Researcher: The target is the small acid-soluble spore protein Tlp from Bacillaceae: MVSKRDDRSDNAEKLSKIIQDTKENIHDSEASLEFTDSDLQKKAIQDKNQRRKHSIQALENEVKDETKQ

The starting nanobody, numbered sequentially along its chain, is: QVQLQESGGGLVQAGGSLRLSCAASGQTFSVRYMGWFRQAPGKEREFVALIRLRRGTIYYADSVQGRFTISRDNAETTVYLQMNSLKPEDTAVYYCAAQDDPYYLRPEYVDYWGQGTQVTVSS

Predicted structure:
């Protein structure tokens, strides 16, 4: 369902909190790779971190648009 | 595996209050966030509130901001949703959720669900 509100201007602070949390989760997960012996678990962590990075990029672009003016 | 058990649902008059609880058990060390989603009849499951267990970062849906308060116990295995100033529009099955990231605050990213507890707000 498409949002009835086209305007996301009030959410920059919320998006920034999500970005910060997700960056911390990437760092925690990358640290755990050094202590993970399973190739399957390593791949799962790496795949999830790739998704986190893509999400951060999209959210950062959205925050930039909301703070442009 | 993580198991989630909700409690505290029921019938309440508009303007009233309810407090939901959700207890997590099992391999909870892998869960960074717990919170609540809800589903009204004929509607999609929607985000209500989420808390980061260790740090305490909190997110609310706009529709509940200022009326609902999420909190956690000291052991960080139980979360609560204090629901004040309830409206008939809050009527739904409320599901406890556990997840590793806040992502977009959408149900597709939830790792574990509870069975749900019914909240009914009469006008």
């Amino acid at each position: 369902m498409v949002s009835k509100r086209d305007d996301r201007s009030d959410n920059a602070e919320k998006l920034s909190k999500i970005i910060q949390d997700t960056k911390e989760n990437i760092h925690d997960s990358e640290a755990s790779l050094e202590f993970t012996d399973s190739d399957l678990q390593k791949k799962a962590i790496q795949d999830k971190n790739q998704r986190r990075k893509h999400s951060i990029q999209a959210l950062e672009n959205e925050v930039k648009d909301e703070t442009k003016q | 595996q993580v198991q989630l058990q909700e409690s505290g649902g029921g019938l309440v008059q508009a303007g009233g209050s309810l407090r939901l609880s959700c207890a997590a058990s099992g391999q909870t060390f892998s869960v960074r966030y717990m919170g609540w989603f809800r589903q009204a009849p004929g509607k999609e499951r929607e985000f209500v509130a989420l808390i980061r267990l260790r740090r305490g970062t909190i997110y609310y849906a706009d529709s509940v901001q200022g009326r609902f308060t999420i909190s956690r116990d000291n052991a960080e295995t139980t979360v609560y949703l204090q629901m004040n100033s309830l409206k008939p529009e809050d009527t739904a099955v409320y599901y406890c959720a556990a997840q590793d990231d806040p992502y977009y605050l959408r149900p597709e990213y939830v790792d574990y669900w509870g069975q749900g507890t019914q909240v009914t707000v009469s006008s």

Modeller: All structures and binding effects here are computed estimates, and none has been tested experimentally.

Researcher: The first candidate combines R52→W in CDR2 with L105→D in CDR3. What happens?

Modeller: Predicted affinity falls sharply from the starting design, our reference. Binder R52 forms salt bridges with target D21 and E24, while L105 rests against target K14 and I18. With both replaced, no reliable binding pose emerges. Bulk beside the acidic patch or a charge beside nonpolar I18 could be responsible.

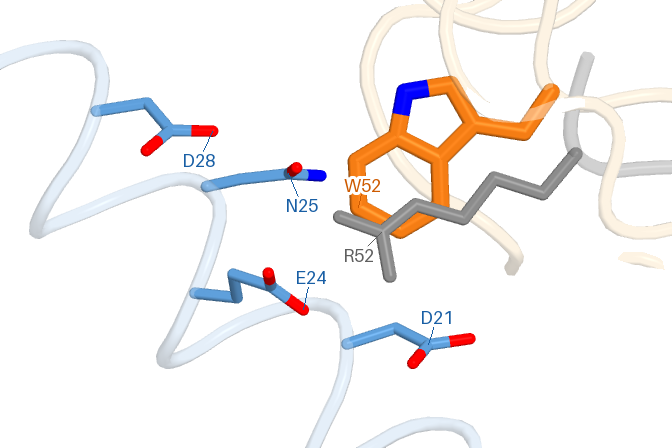
R52→W near target D21, E24, N25 and D28, with the old side chain gray, the new one orange and target residues blue. Dashes in these pictures mark polar contacts in a single prediction; some don't hold up in repeat predictions, and the text doesn't count them.

Researcher: What about R55→Y in CDR2?

Modeller: Predicted affinity is essentially unchanged. The arginine has no consistent target contact, and the tyrosine hydrogen-bonds to target D28. An exposed hydrogen bond competes with water, which may explain the lack of benefit. The reference stays.

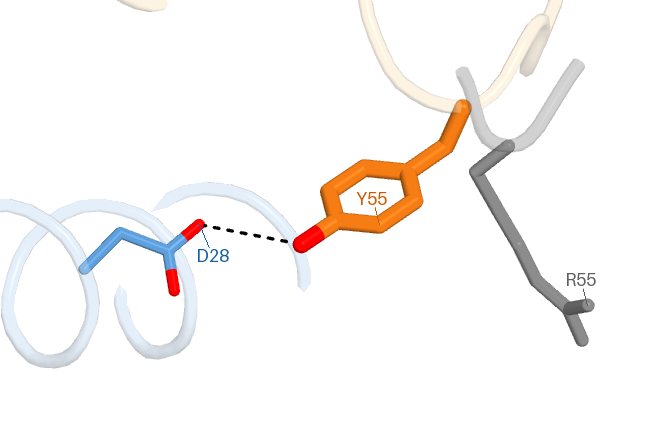
R55→Y beside target D28.

Researcher: And Y33→S in CDR1 with Y103→N in CDR3?

Modeller: The predicted effect is strongly negative. In the reference, Y33 lies against target D21 and hydrogen-bonds to it, and Y103 contacts target S55. The candidate cannot be placed with confidence. Serine probably lacks the reach of Y33, but two rings disappear together, so their contributions are inseparable.

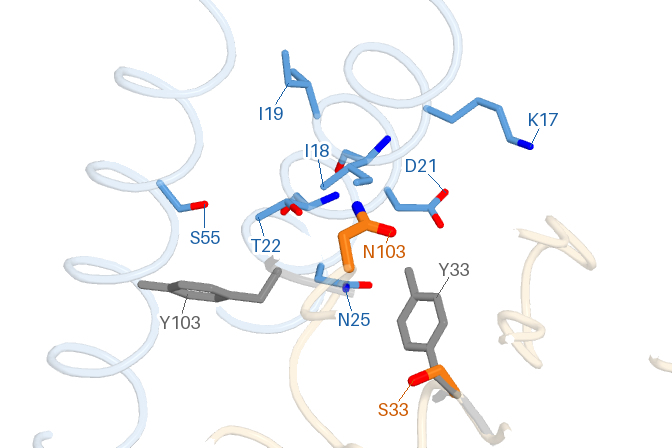
Y33→S and Y103→N overlaid on the reference pose, near target I18, D21, N25 and S55.

Researcher: Suppose Y33→D is paired with I58→T in CDR2.

Modeller: Predicted affinity decreases steeply, and the pose becomes uncertain. Aspartate would put a negative charge where tyrosine meets acidic target D21. Binder I58 bonds to target K17 through its backbone, which threonine could also do. That makes position 33 the likelier cause, though it isn't isolated.

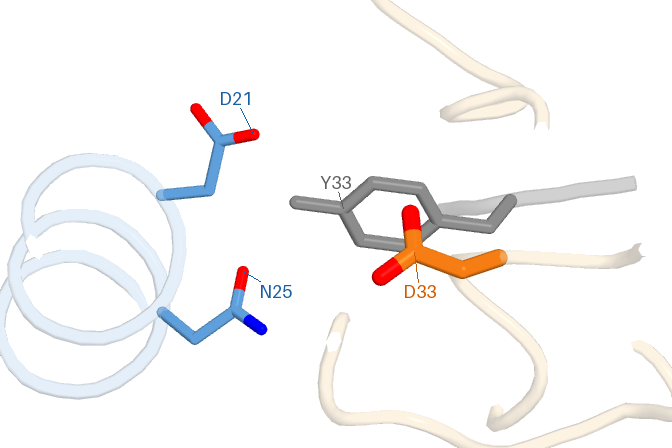
Y33→D with target D21 and N25.

Researcher: How do P102→A and L105→F fare, both in CDR3?

Modeller: Predicted affinity falls. Both original residues sit against target I18, with L105 also touching target K14, and the candidate has no dependable pose. Alanine may loosen a loop that proline stiffens, or phenylalanine may fit poorly in leucine's space. Keeping both positions nonpolar is apparently not enough.

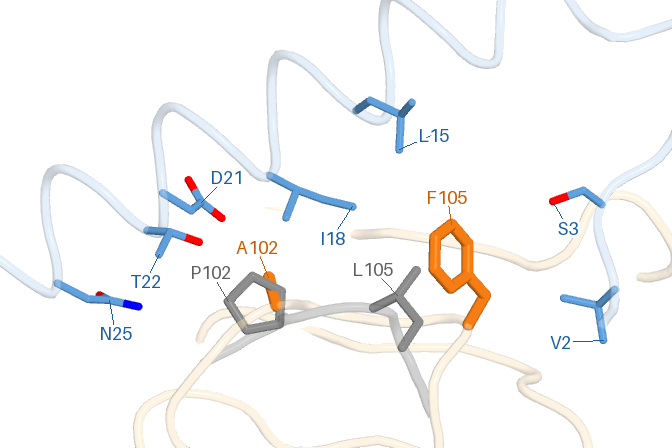
P102→A and L105→F near target L15, I18, D21 and T22.

Researcher: What if I58→T and Y103→N come together?

Modeller: There is a large decrease in predicted affinity, though Y33 is intact. Without a trustworthy pose, the fate of the backbone bond to target K17 and the contact with target S55 is unknown. At least one mutation seems poorly tolerated, which also cautions against blaming position 33 alone for the earlier pairs.

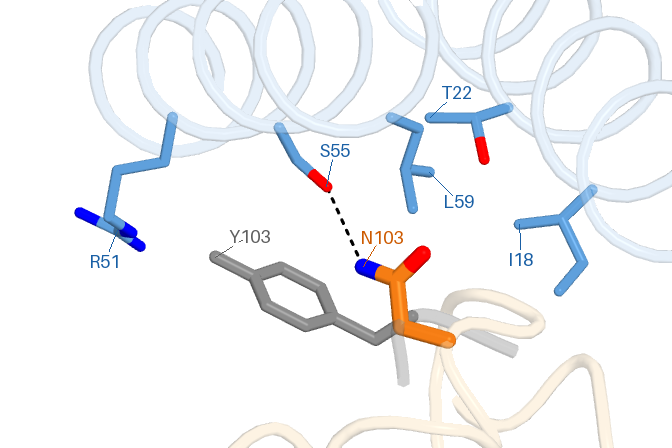
Y103→N among target I18, T22, R51, S55 and L59.

Researcher: What does Y103→H do alone?

Modeller: Predicted affinity rises, and this becomes the reference. Tyrosine leans on target S55, whereas histidine only grazes target I18. Those contacts don't explain the gain. A smaller ring might let CDR3 settle more comfortably, but that is conjecture.

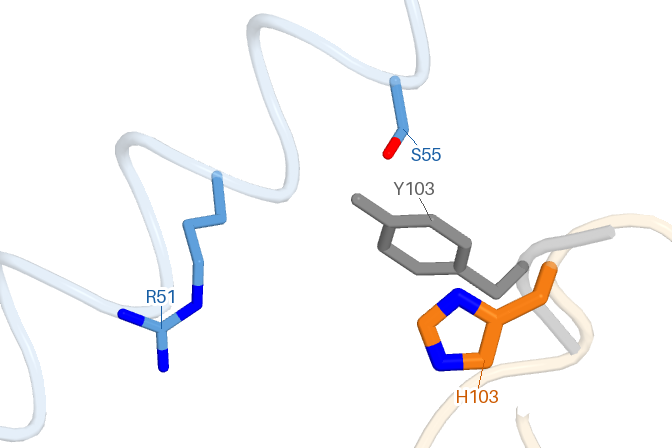
Y103→H near target R51 and S55.

Researcher: With H103 in place, what about R52→N and, in CDR3, Y104→L?

Modeller: The predicted effect is about neutral, so neither is kept. Binder R52 here forms salt bridges with target D21, E24 and D28 and a hydrogen bond with N25; asparagine merely brushes D21 and N25. Leucine preserves tyrosine's contact with target L59. Binder T57 loses a hydrogen bond to D21, but binder R55 gains a salt bridge and a backbone bond there and lies against E24. This neighbouring arginine may compensate for the missing charge.

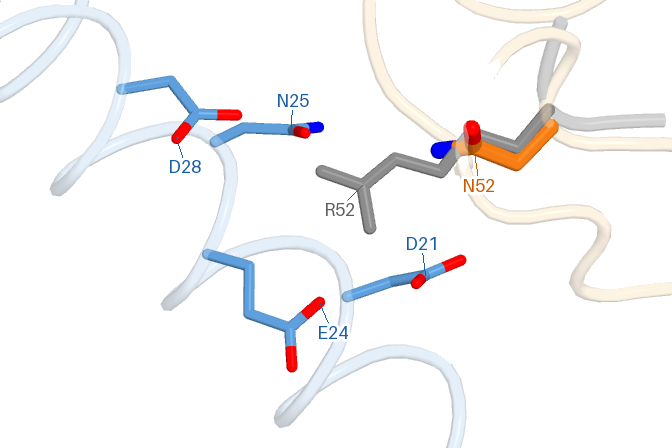
R52→N facing target D21, E24, N25 and D28.

Researcher: How about two arginines, Y33→R and Y104→R?

Modeller: Predicted affinity falls a long way, with no convincing pose. Y33 in this reference hydrogen-bonds to target D21 and N25, and Y104 contacts target L59. Although arginine complements D21 in charge, it may not reproduce the ring's fit, and at 104 it would bring charge to a leucine surface. Either could be costly.

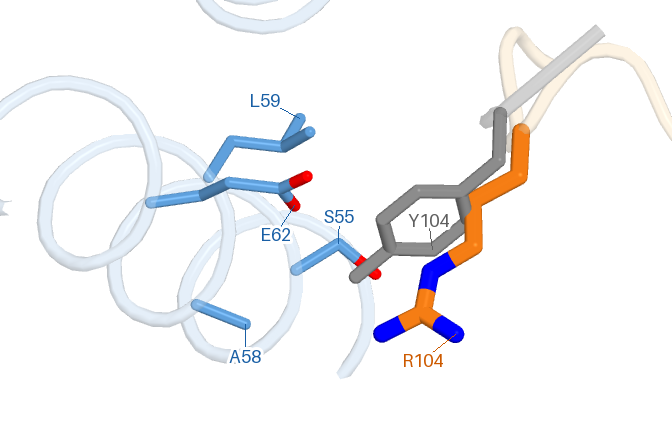
Y104→R overlaid on the reference pose, near target S55, A58, L59 and E62.

Researcher: And the single mutation T57→E in CDR2?

Modeller: Its predicted effect is strongly negative. Threonine nestles against target K17 and D21, hydrogen-bonding to the latter. The glutamate version has no well-defined pose. Repulsion from target D21 and nearby E24 plausibly outweighs any attraction to K17.

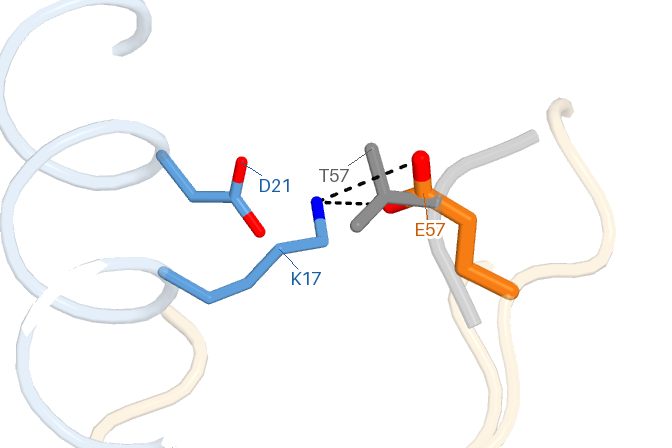
T57→E beside target K17 and D21.

Researcher: What happens with Y59→N, also in CDR2?

Modeller: Predicted affinity decreases greatly, and the binder's placement is unresolved. Y59 covers target K17 and I18 while hydrogen-bonding to the K17 backbone and to D21. Asparagine can form hydrogen bonds too, but probably cannot span that stretch of helix or replace the ring's nonpolar surface.

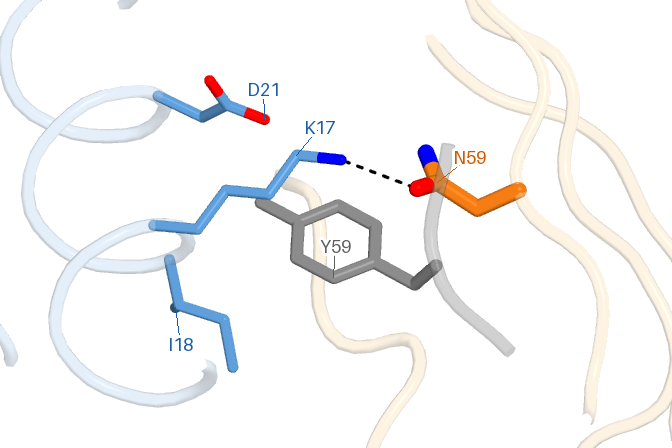
Y59→N alongside target K17, I18 and D21.

Researcher: What about R55→Y together with Y104→W?

Modeller: Predicted affinity increases, and both mutations enter the reference. Position 55 trades salt bridges with target E24 and D28 for a hydrogen bond to D28. At 104, tyrosine contacts only target L59, while tryptophan spreads across L15, A58, L59 and E62. Since R55→Y alone was neutral in the starting design, the broader ring is the likelier source of the gain.

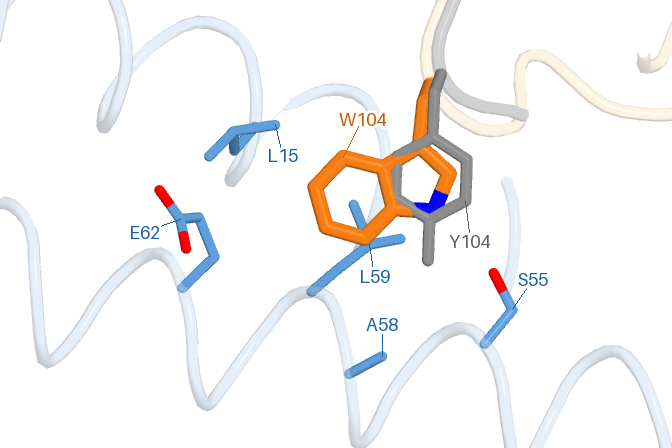
Y104→W among target L15, S55, A58, L59 and E62.

Researcher: Does P107→A in CDR3 matter?

Modeller: Predicted affinity holds roughly steady. Neither residue makes a lasting target contact, and the loop seems to manage without this proline. The reference is unchanged.

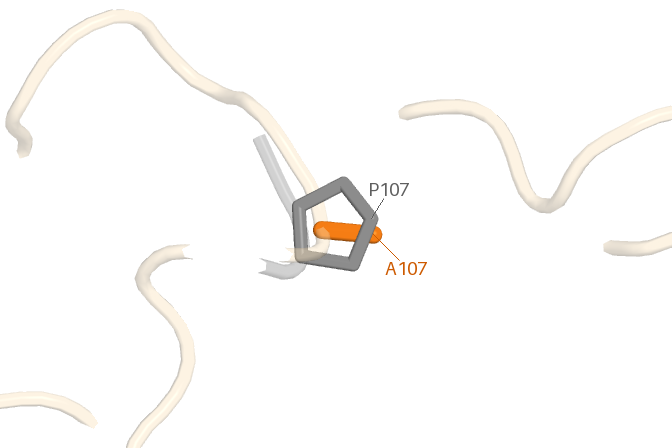
P107→A, with no target residue close enough to draw.

Researcher: And W104→V?

Modeller: Predicted affinity falls. Tryptophan's broad contact with target L15, A58, L59 and E62 shrinks to a light touch on I18 and L59. Valine is nonpolar but short, so this single mutation suggests that coverage matters on this patch. W104 stays.

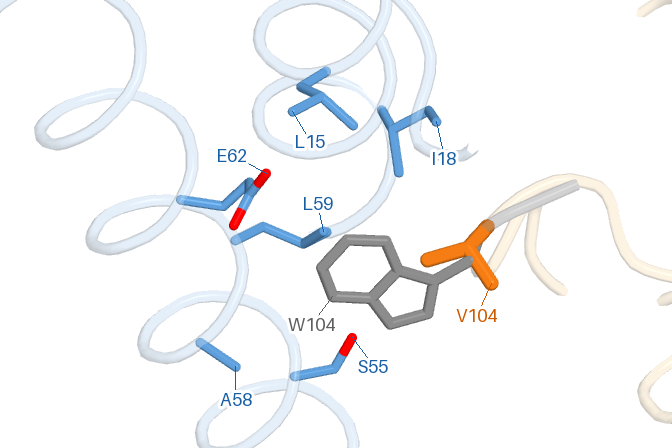
W104→V near target L15, I18, A58, L59 and E62.

Researcher: What do R52→K, T57→H and P107→A do together?

Modeller: The predicted effect is positive, and all three join the reference. Lysine keeps arginine's salt bridges with target D21 and E24 and its hydrogen bond to N25, though it no longer lies against E24. Histidine exchanges threonine's contacts with target K17 and D21 for a hydrogen bond to E24, and binder Y55 now rests on target E24 and D28. A107 remains out of contact and was neutral alone. A better CDR2 fit along the acidic face is plausible, but no single mutation can be credited.

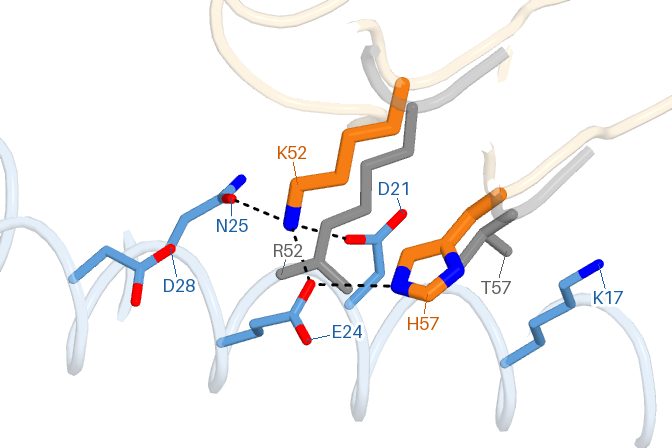
R52→K and T57→H facing target K17, D21, E24, N25 and D28.

Researcher: What about Y33→G on its own?

Modeller: A steep decrease in predicted affinity follows, and no credible pose remains. Glycine removes the ring lying on target D21 and the hydroxyl bonding to D21 and N25, and it may also loosen the backbone. This isolates position 33, supporting the idea that losing its tyrosine contributed to the earlier declines.

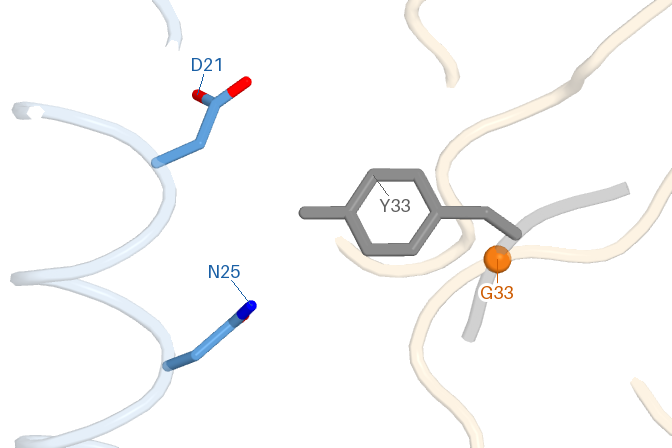
Y33→G opposite target D21 and N25.

Researcher: And D101→Q in CDR3?

Modeller: Predicted affinity falls sharply. Glutamine still hydrogen-bonds to target N25 and contacts target R52, and it even adds packing against N25. However, the salt bridge with target R52 disappears, and binder D100 stops resting against target K48. The negative charge appears to matter more here than extra contact surface, so D101 stays.

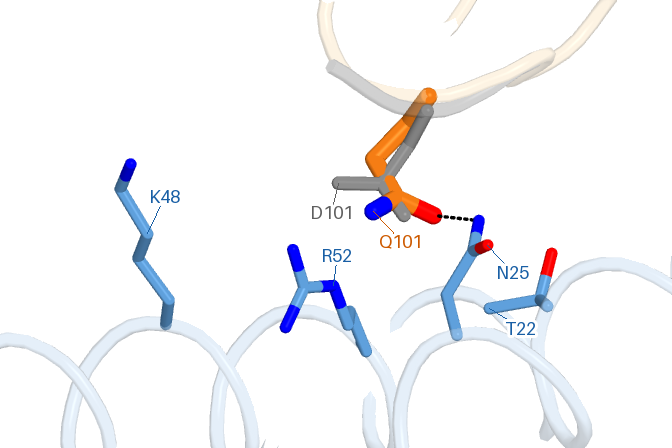
D101→Q near target T22, N25, K48 and R52.

Researcher: Which design is best overall?

Modeller: The one carrying R52→K, R55→Y, T57→H, Y103→H, Y104→W and P107→A. Its modelled interface is confident, and its predicted affinity rises far above that of the starting design.

Its sequence is: QVQLQESGGGLVQAGGSLRLSCAASGQTFSVRYMGWFRQAPGKEREFVALIKLRYGHIYYADSVQGRFTISRDNAETTVYLQMNSLKPEDTAVYYCAAQDDPHWLRAEYVDYWGQGTQVTVSS

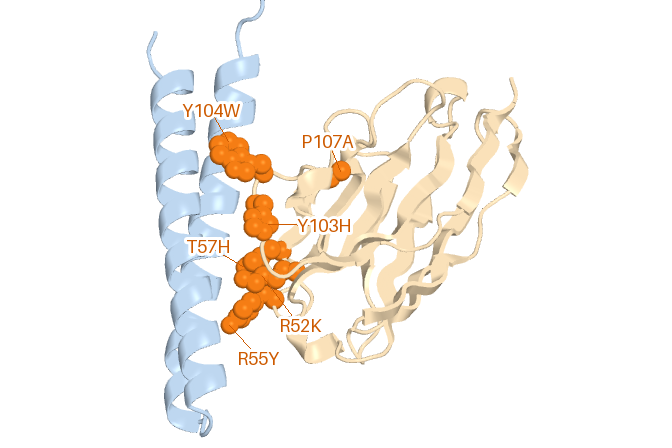
The whole final complex, with the target pale blue, the binder pale orange and side chains that differ from the start as orange spheres.

Researcher: What does this target want from a binder?

Modeller: The predictions favor tyrosines at binder positions 33 and 59, combining ring packing with hydrogen bonds around target D21. Along the acidic stripe of target D21, E24 and D28, they favor positive charges and hydrogen-bond donors, supplied by binder K52, R54, Y55 and H57. Target K48 and R52 call for the opposite charge, from binder D100 and D101.

On the nonpolar surfaces, the predictions favor a broad ring at binder position 104, over target L15, A58 and L59, with histidine beside it at 103. Binder P102 and L105 cover target I18 and are best retained, although they were only changed in pairs. The binder's I58 and Y60 backbones and its D62 side chain engage target K17 and K14, while position 107 appears tolerant.

The changes to avoid, on these predictions, are shrinking the aromatic residues at 33, 59 or 104, placing an acid at 57, and neutralizing D101.